The target was a RidA family protein from Betaproteobacteria. Its binding site centred on an alanine-rich helix, bordered by loops and strands bearing polar and charged side chains.

Target sequence: MTSATIVRTNQKKNYSDSVEHNGVVYLRGCTPDDRSGDLADQTRQVLAGLDALLAAAGTSKSALLSATIYLRDIDEREKMNQLWSEWVDSNNVPARATVGVSGLGTSDCRIEISVTAAKLG

Starting design, a 94-residue minibinder: GLREELERLVGGEELTEEVLRSLLERYSAEEFVEALAEVKRRKGRDYPEEAFRAFSVAMASPHFSPEAKVRIALAFLQGLREHLRRKAAERAAR

The two are predicted to dock like this:
């Protein structure tokens, strides 16, 4: 297939919520809306946000291909892992990288996750 | 009713945040999801069930404000319309 179709959903000035090409869905980075809480609170928001973005793209976490997790403080990785393990489809875990970064969109943002998924249906 | 309004939106009526905000002010998120489930059963039976379940969970989530739920519903309906458009195009191309 020449991928004559690229489907972009909820395009904004500088990004789309999702882009689909050749059966792969690429999601925007997902960050917490309410950044007043700790890492666990922010991680729960991001994981719920991924569910919503995947659903809007017509797919789900069972079809995840890759995930990159950006943490403000890499020493919090194991706390994030506890929540990720409860959330991820244990039969369909994606290729994952977790990295510490010097900054995210605001100083109170502790986590961002970017994923790709296979299109379902 | 709500189901009929959603059928028209899925069928191509103008879909905007203002339209969905009005619906979600008049109907609960739960009512919205239930009506859309019925639309899916009638019009989009091959739509991925896992995606619809994830949408249902998002709409029930305490982590999203009412305004965020308007945006989630908009994004989901846009995705459902695109799915149906593609399936119709695939059938026509056969």
């Amino acid at each position: 297939m020449t991928s004559a179709t690229i489907v972009r959903t909820n395009q904004k000035k500088n990004y789309s919520d999702s882009v689909e090409h050749n059966g792969v869905v690429y999601l925007r980075g997902c960050t917490p809306d309410d950044r007043s809480g700790d890492l666990a609170d922010q991680t729960r928001q991001v994981l719920a946000g991924l569910d919503a973005l995947l659903a809007a793209a017509g797919t789900s976490k069972s079809a995840l291909l890759s995930a990159t997790i950006y943490l403000r403080d890499i020493d919090e990785r194991e706390k994030m892992n506890q929540l990720w393990s409860e959330w991820v489809d244990s039969n369909n875990v994606p290729a994952r990288a977790t990295v510490g970064v010097s900054g995210l969109g605001t100083s109170d943002c502790r986590i961002e996750i970017s994923v790709t998924a296979a299109k379902l249906g | 009713g709500l189901r009929e309004e959603l059928e028209r939106l899925v069928g191509g009526e103008e879909l905007t945040e203002e339209v969905l905000r009005s619906l979600l002010e008049r109907y609960s998120a739960e009512e919205f999801v239930e009506a859309l489930a019925e639309v899916k059963r009638r019009k989009g039976r091959d739509y991925p069930e896992e995606a619809f379940r994830a949408f249902s969970v998002a709409m029930a989530s305490p982590h999203f404000s009412p305004e965020a739920k308007v945006r989630i519903a908009l994004a989901f309906l846009q995705g459902l319309r695109e799915h149906l458009r593609r399936k119709a195009a695939e059938r026509a191309a056969r």

All structures and binding changes were predicted by a computational model, and none was measured. Each variant carried swaps in the binder and was compared with the baseline, the best design up to that point.

## Variant 1: A54L and F64Y

The binder's Ala54, in helix 4, lay against target Asp51, and its loop residue Phe64 covered target Ala48 and Gly49. The A54L and F64Y pair was a predicted loser for binding. The variant had no reliable bound pose, possibly because the larger leucine or the added hydroxyl crowded the target helix.

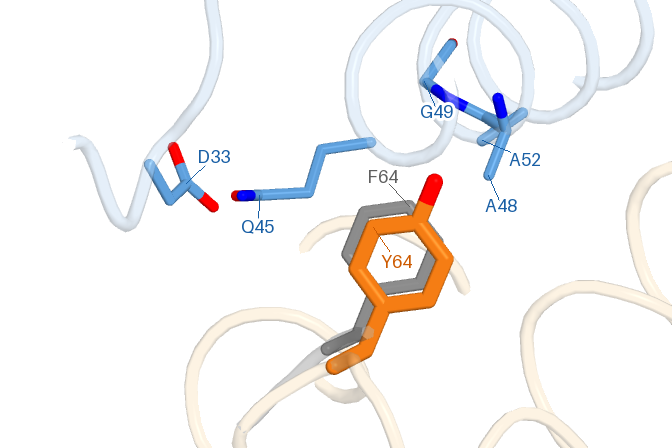
F64Y is overlaid on the earlier pose, with the old side chain gray, the new one orange, and target residues including Ala48 and Gly49 blue. Throughout, dashed lines are the polar contacts of just the one model drawn; the discussion ignores those that don't recur across predictions.

## Variant 2: E50M and A75S

E50M replaced a helix 4 glutamate that hydrogen-bonded to target Ser62, and A75S a helix 5 alanine that grazed target Asn10 and Ala56. Together they appeared to leave predicted affinity lower. New contacts were uncertain, but methionine's inability to replace the carboxylate's hydrogen bond may have contributed.

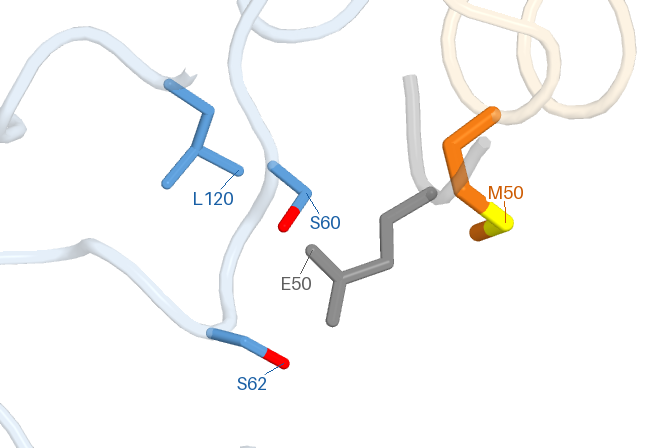
E50M is shown with target Ser60, Ser62 and Leu120.

## Variant 3: E50R and F55N

E50R reversed the charge facing target Ser62, while F55N replaced a helix 4 ring lightly touching target Ala55. The computed verdict was detrimental, and the binder could not be placed with confidence. Arginine cannot accept a hydrogen bond as glutamate does, and asparagine may have weakened local nonpolar packing.

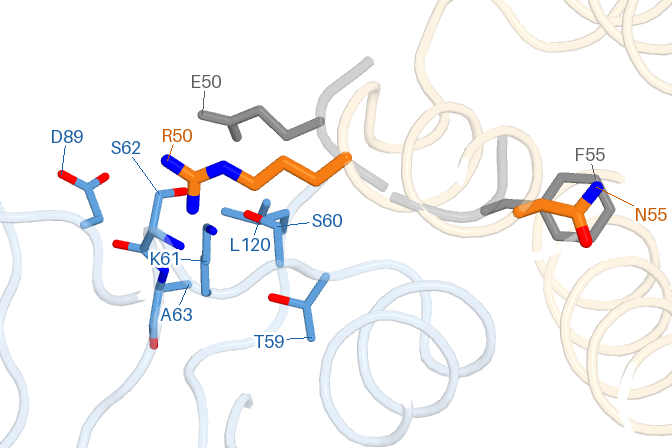
E50R and F55N are overlaid on the earlier pose near target Ser60, Lys61 and Ser62.

## Variant 4: E50A and F64A

E50A and F64A cut back the side chains that met target Ser62 and the Ala48–Gly49 patch, respectively. This pushed predicted binding downward. No dependable pose emerged, plausibly because methyl groups supplied neither the hydrogen bond nor the ring's broad surface.

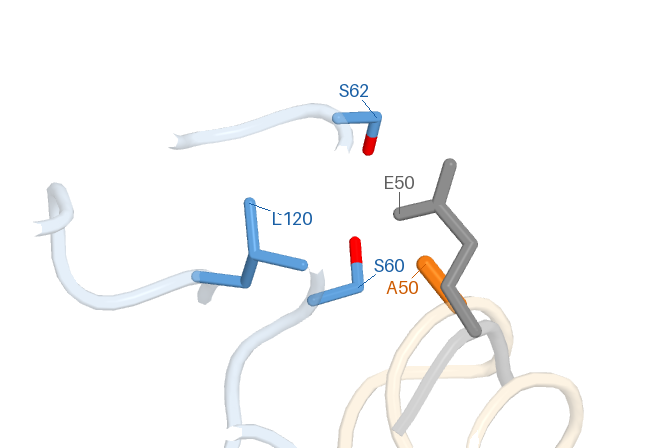
E50A is shown beside target Ser60, Ser62 and Leu120.

## Variant 5: P48A, F55L and G79F

P48A altered a loop proline resting on target Leu120, while F55L and, in helix 5, G79F altered residues skimming target Ala55 and Ala56, respectively. Their modelled effect was to lower affinity. The interface was unresolved, though a ring may not have fitted where glycine had been.

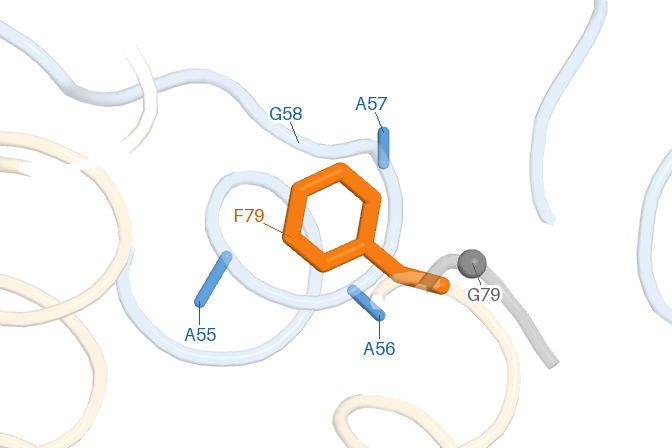
G79F is shown with target Ala55 through Gly58.

## Variant 6: V57E and Q78N

V57E changed a helix 4 valine with no stable target contact, and Q78N shortened a helix 5 glutamine that brushed target Thr9 and Asn10. Predicted affinity was higher than the baseline's, and both swaps were carried forward.

The binder's Asn78 lay against target Asn10 and hydrogen-bonded to it, while its Tyr47 gained a hydrogen bond to the backbone of target Gly58. Binder Glu57 made no steady contact. The shorter amide may have been better positioned, although its effect was not isolated.

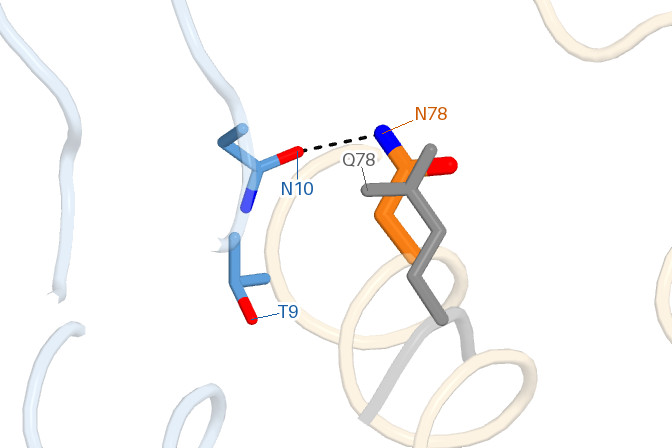
Q78N is shown with target Thr9 and Asn10.

## Variant 7: F55M and N78W

F55M replaced the ring near target Ala55, and N78W the amide bonded to target Asn10. The pair was a heavy loser for predicted binding, with no trustworthy pose. Tryptophan's bulk, the missing amide or altered packing at binder position 55 could each have contributed.

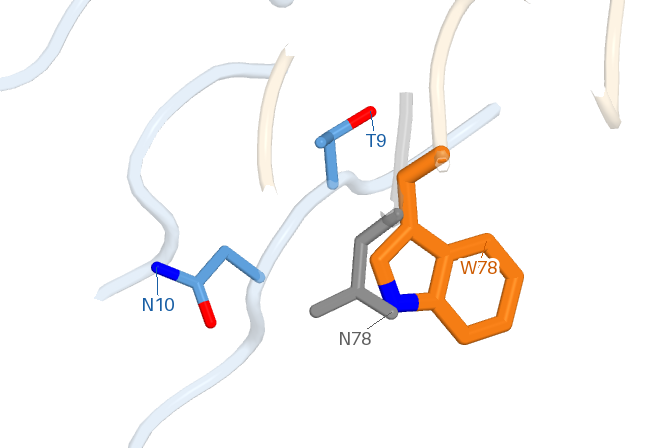
N78W is shown beside target Thr9 and Asn10.

## Variant 8: P48K and E50R

P48K and E50R replaced residues that both touched target Leu120, with the glutamate also hydrogen-bonded to target Ser60 and Ser62 in this baseline. The swaps appeared to leave computed affinity far lower. No new contacts could be assigned, but added positive charge may have been unfavorable near target Lys119.

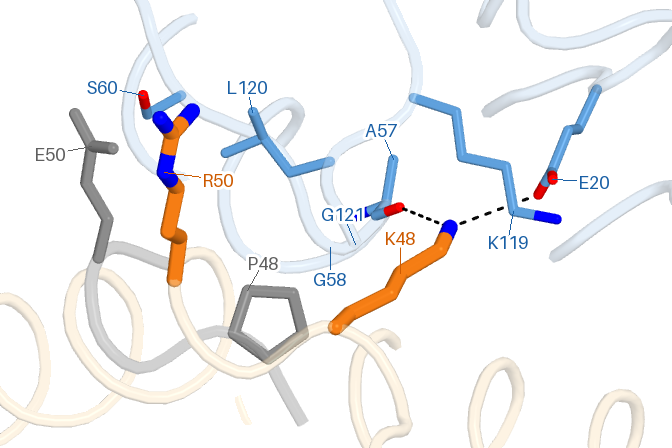
P48K and E50R are shown near target Ser60, Lys119 and Leu120.

## Variant 9: P48A, E50W and R86K

P48A and E50W changed the same contacts with the target's serines and Leu120. R86K replaced a helix 5 arginine that formed a salt bridge with target Glu20, close to the like charge of target Lys119. The predicted verdict was strongly detrimental, and the pose was uncertain. Since lysine preserved the charge, the lost proline and bulky tryptophan seemed likelier causes.

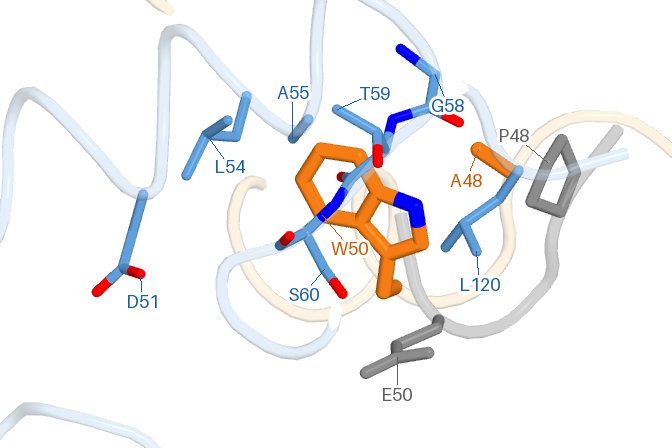
E50W and P48A are overlaid on the earlier pose near target Gly58, Ser60 and Leu120.

## Variant 10: P48G, E82T and R86L

P48G removed the ring on target Leu120, E82T shortened a helix 5 side chain against target Val7, and R86L removed the charge paired with target Glu20. Together they pushed modelled binding sharply downward. No convincing pose remained, perhaps reflecting a looser loop and leucine's inability to form a salt bridge.

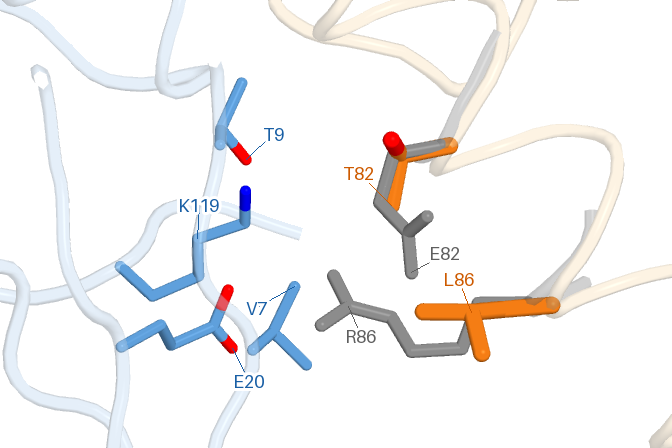
R86L and E82T are overlaid on the earlier pose near target Val7, Glu20 and Lys119.

## Variant 11: E50M, A51T and R71I

E50M replaced the partner of the target's serines, A51T enlarged a helix 4 alanine against target Gly58 and Thr59, and R71I replaced a helix 5 arginine salt-bridged to target Asp33. Their effect was to lower predicted affinity greatly. The interface could not be established, and both lost polar pairings and crowding by branched threonine were plausible causes.

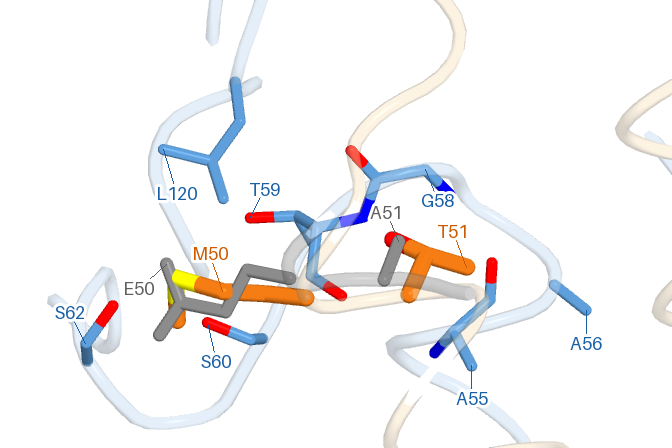
E50M and A51T are overlaid on the earlier pose near target Gly58, Thr59 and Ser60.

## Variant 12: Y47F and G79Y

Y47F changed a loop tyrosine hydrogen-bonded to the target backbone at Ala55 and Gly58, while G79Y filled a position skimming target Thr9 and Ala56. Computed affinity was far below the baseline's, with no reliable pose. The missing hydroxyl may have mattered, and, as with G79F, the new ring may have lacked room.

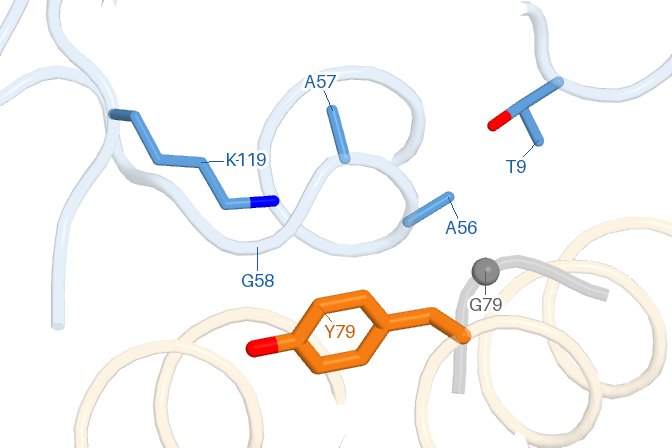
G79Y is shown near target Thr9, Ala56 and Gly58.

## Variant 13: E50R and R86K

E50R changed the residue bonded to target Ser60 and Ser62, and R86K the one paired with target Glu20. The combination was a predicted loser by a wide margin. Its contacts were uncertain, and charge reversal seemed more likely to disrupt them than the conservative lysine swap.

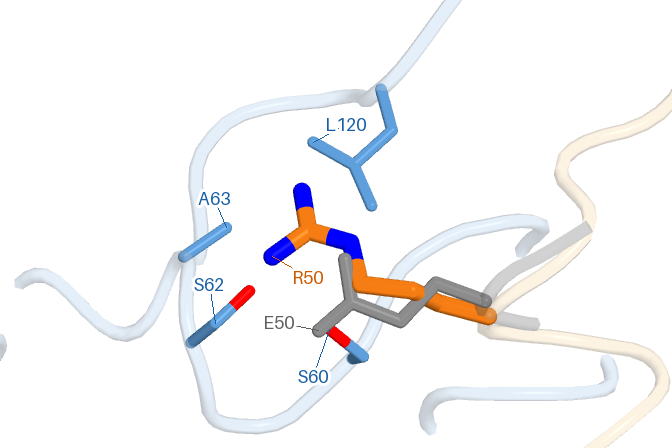
E50R is overlaid on the earlier pose near target Ser60, Ser62 and Leu120.

## Variant 14: E50R and R86A

E50R, at the target's serines, was combined with R86A, which truncated the partner of target Glu20. This appeared to leave predicted affinity much lower, again without a dependable pose. Similar outcomes with lysine and alanine at binder position 86 pointed toward the shared E50R, without isolating it.

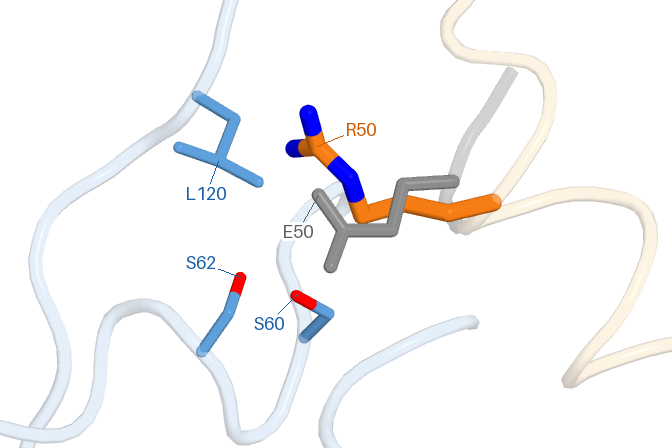
E50R is shown with target Ser60, Ser62 and Leu120.

## Variant 15: E13D and H63M

E13D shortened a loop residue with no stable target contact, and H63M replaced a loop histidine lying against target Arg44 and Ala48. The computed verdict was beneficial, and both swaps entered the baseline.

The binder's Met63 rested on target Arg44, while its Asp13 made no steady contact. Binder Tyr47 lost its bond to target Gly58, and binder Ala58 its contact with target Ala52. Flexible methionine may have suited the arginine's nonpolar stem, but the contacts did not clearly explain the gain.

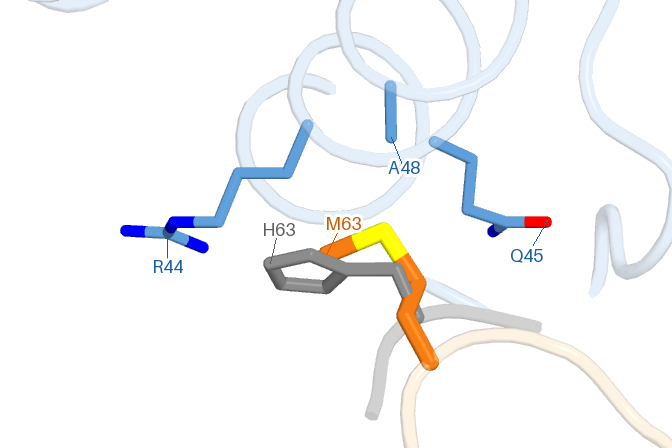
H63M is shown with target Arg44, Gln45 and Ala48.

## Variant 16: E50R, F76Y and N78K

E50R and N78K replaced the hydrogen-bonding partners of the target's serines and Asn10, respectively, while F76Y added a hydroxyl to a helix 5 ring on target Ala55. Their effect was a large fall in predicted affinity. The binder's placement was uncertain, possibly because of disrupted hydrogen bonds or a polar group at a nonpolar contact.

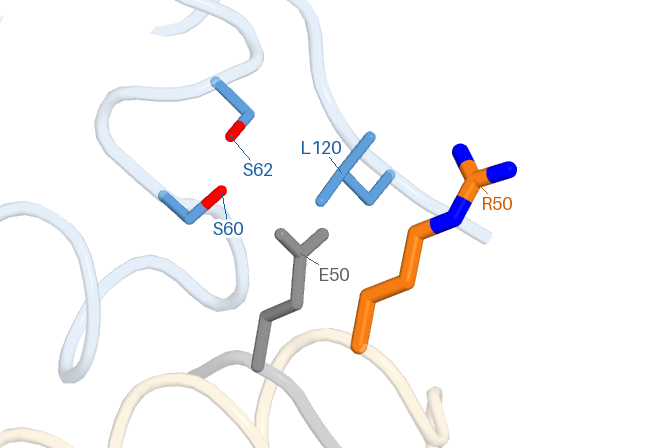
E50R is shown beside target Ser60, Ser62 and Leu120.

## Variant 17: K43Q, N78Y and E90R

N78Y replaced the amide bonded to target Asn10. K43Q in helix 3 and E90R in helix 5 changed residues with no stable target contact. Predicted affinity was far higher than the baseline's, and all three swaps were kept.

The pose shifted, and binder Tyr78 settled on target Ala56. The binder's Glu57 gained a salt bridge to target Lys61, its Met63 reached target Glu86, and its Phe64 met target Leu47. Meanwhile, binder Tyr47 lost its bond to target Ala55 and its packing against target Gly58, and binder Glu50 lost its bond to target Ser62.

The new arrangement apparently outweighed those losses. Binder Gln43 and Arg90 made no steady contact, but their charge changes could have acted indirectly, so tyrosine could not be given sole credit.

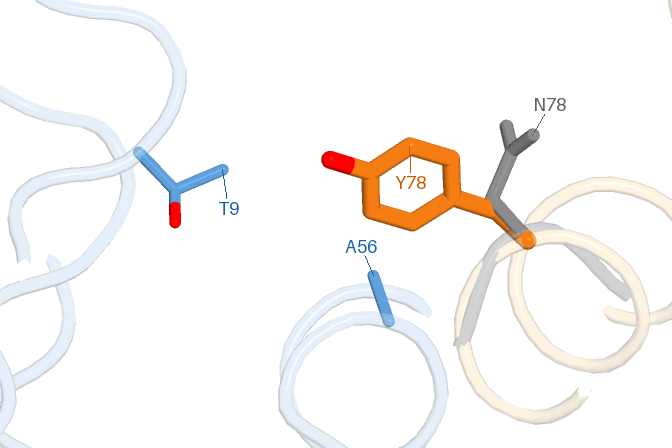
N78Y is shown with target Thr9 and Ala56, the old binder overlaid on the new pose.

## Variant 18: R71N and R86K

R71N and R86K replaced the arginines salt-bridged to target Asp33 and Glu20, respectively. They pushed predicted binding steeply downward.

Binder Asn71 only grazed target Asn10, Lys12 and Asp17, and the bridge from binder Glu57 to target Lys61 also disappeared. Binder Lys86 kept the bridge to target Glu20, still near target Lys119. Losing the charge at position 71 was therefore the likelier cause, though it was not tested alone.

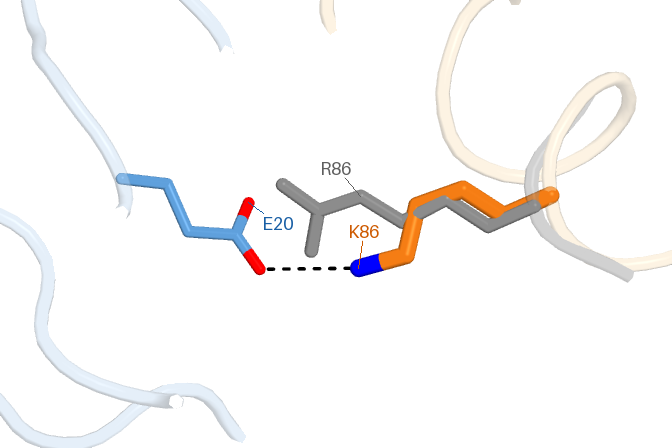
R86K is shown with target Glu20, the old binder overlaid on the new pose.

## What the predictions favored

Variant 17 was the best design, with predicted binding far above that of the start. It carried E13D, K43Q, V57E, H63M, Q78Y (by way of asparagine) and E90R.

Final sequence: GLREELERLVGGDELTEEVLRSLLERYSAEEFVEALAEVKRRQGRDYPEEAFRAFSEAMASPMFSPEAKVRIALAFLYGLREHLRRKAARRAAR

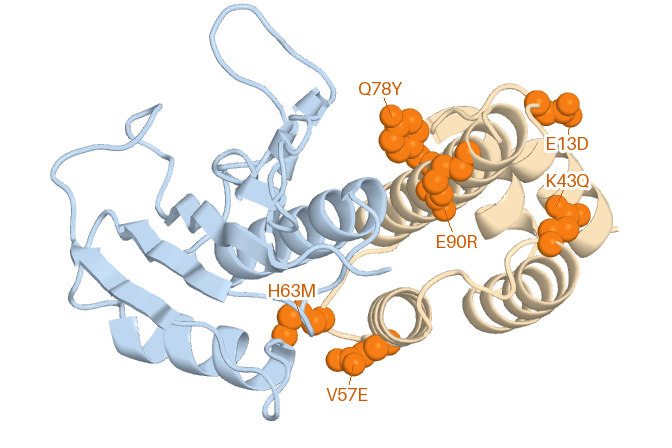
The final complex is shown with the target pale blue, the binder pale orange, and side chains that differ from the start as orange spheres.

The final interface was modelled with confidence, and it favored nonpolar side chains along the target's alanine-rich helix. The binder's Phe64 covered target Leu47 and Ala48, its Ile72 met target Ala48, Asp51 and Ala52, and its small Ala75 fitted against target Ala52 and Ala56. Its aromatic Phe76 and Tyr78 lay on target Ala55 and Ala56, respectively. At the edges, binder Pro48 rested on target Leu120, and flexible binder Met63 on target Arg44, Leu83, Glu86 and Trp87.

Around this core, the predictions favored complementary charges: binder Arg71 for target Asp33, binder Glu57 for target Lys61, and binder Arg86 for target Glu20.

They disfavored variants with rings at binder position 79, neutral residues at 71, or replacements of binder Pro48, Phe55, Phe64 or Arg86. Every variant replacing binder Glu50 also fared worse, although its bond to target Ser62 was dispensable in the final pose. Because swaps always came in groups, these preferences applied more firmly to combinations than to single residues.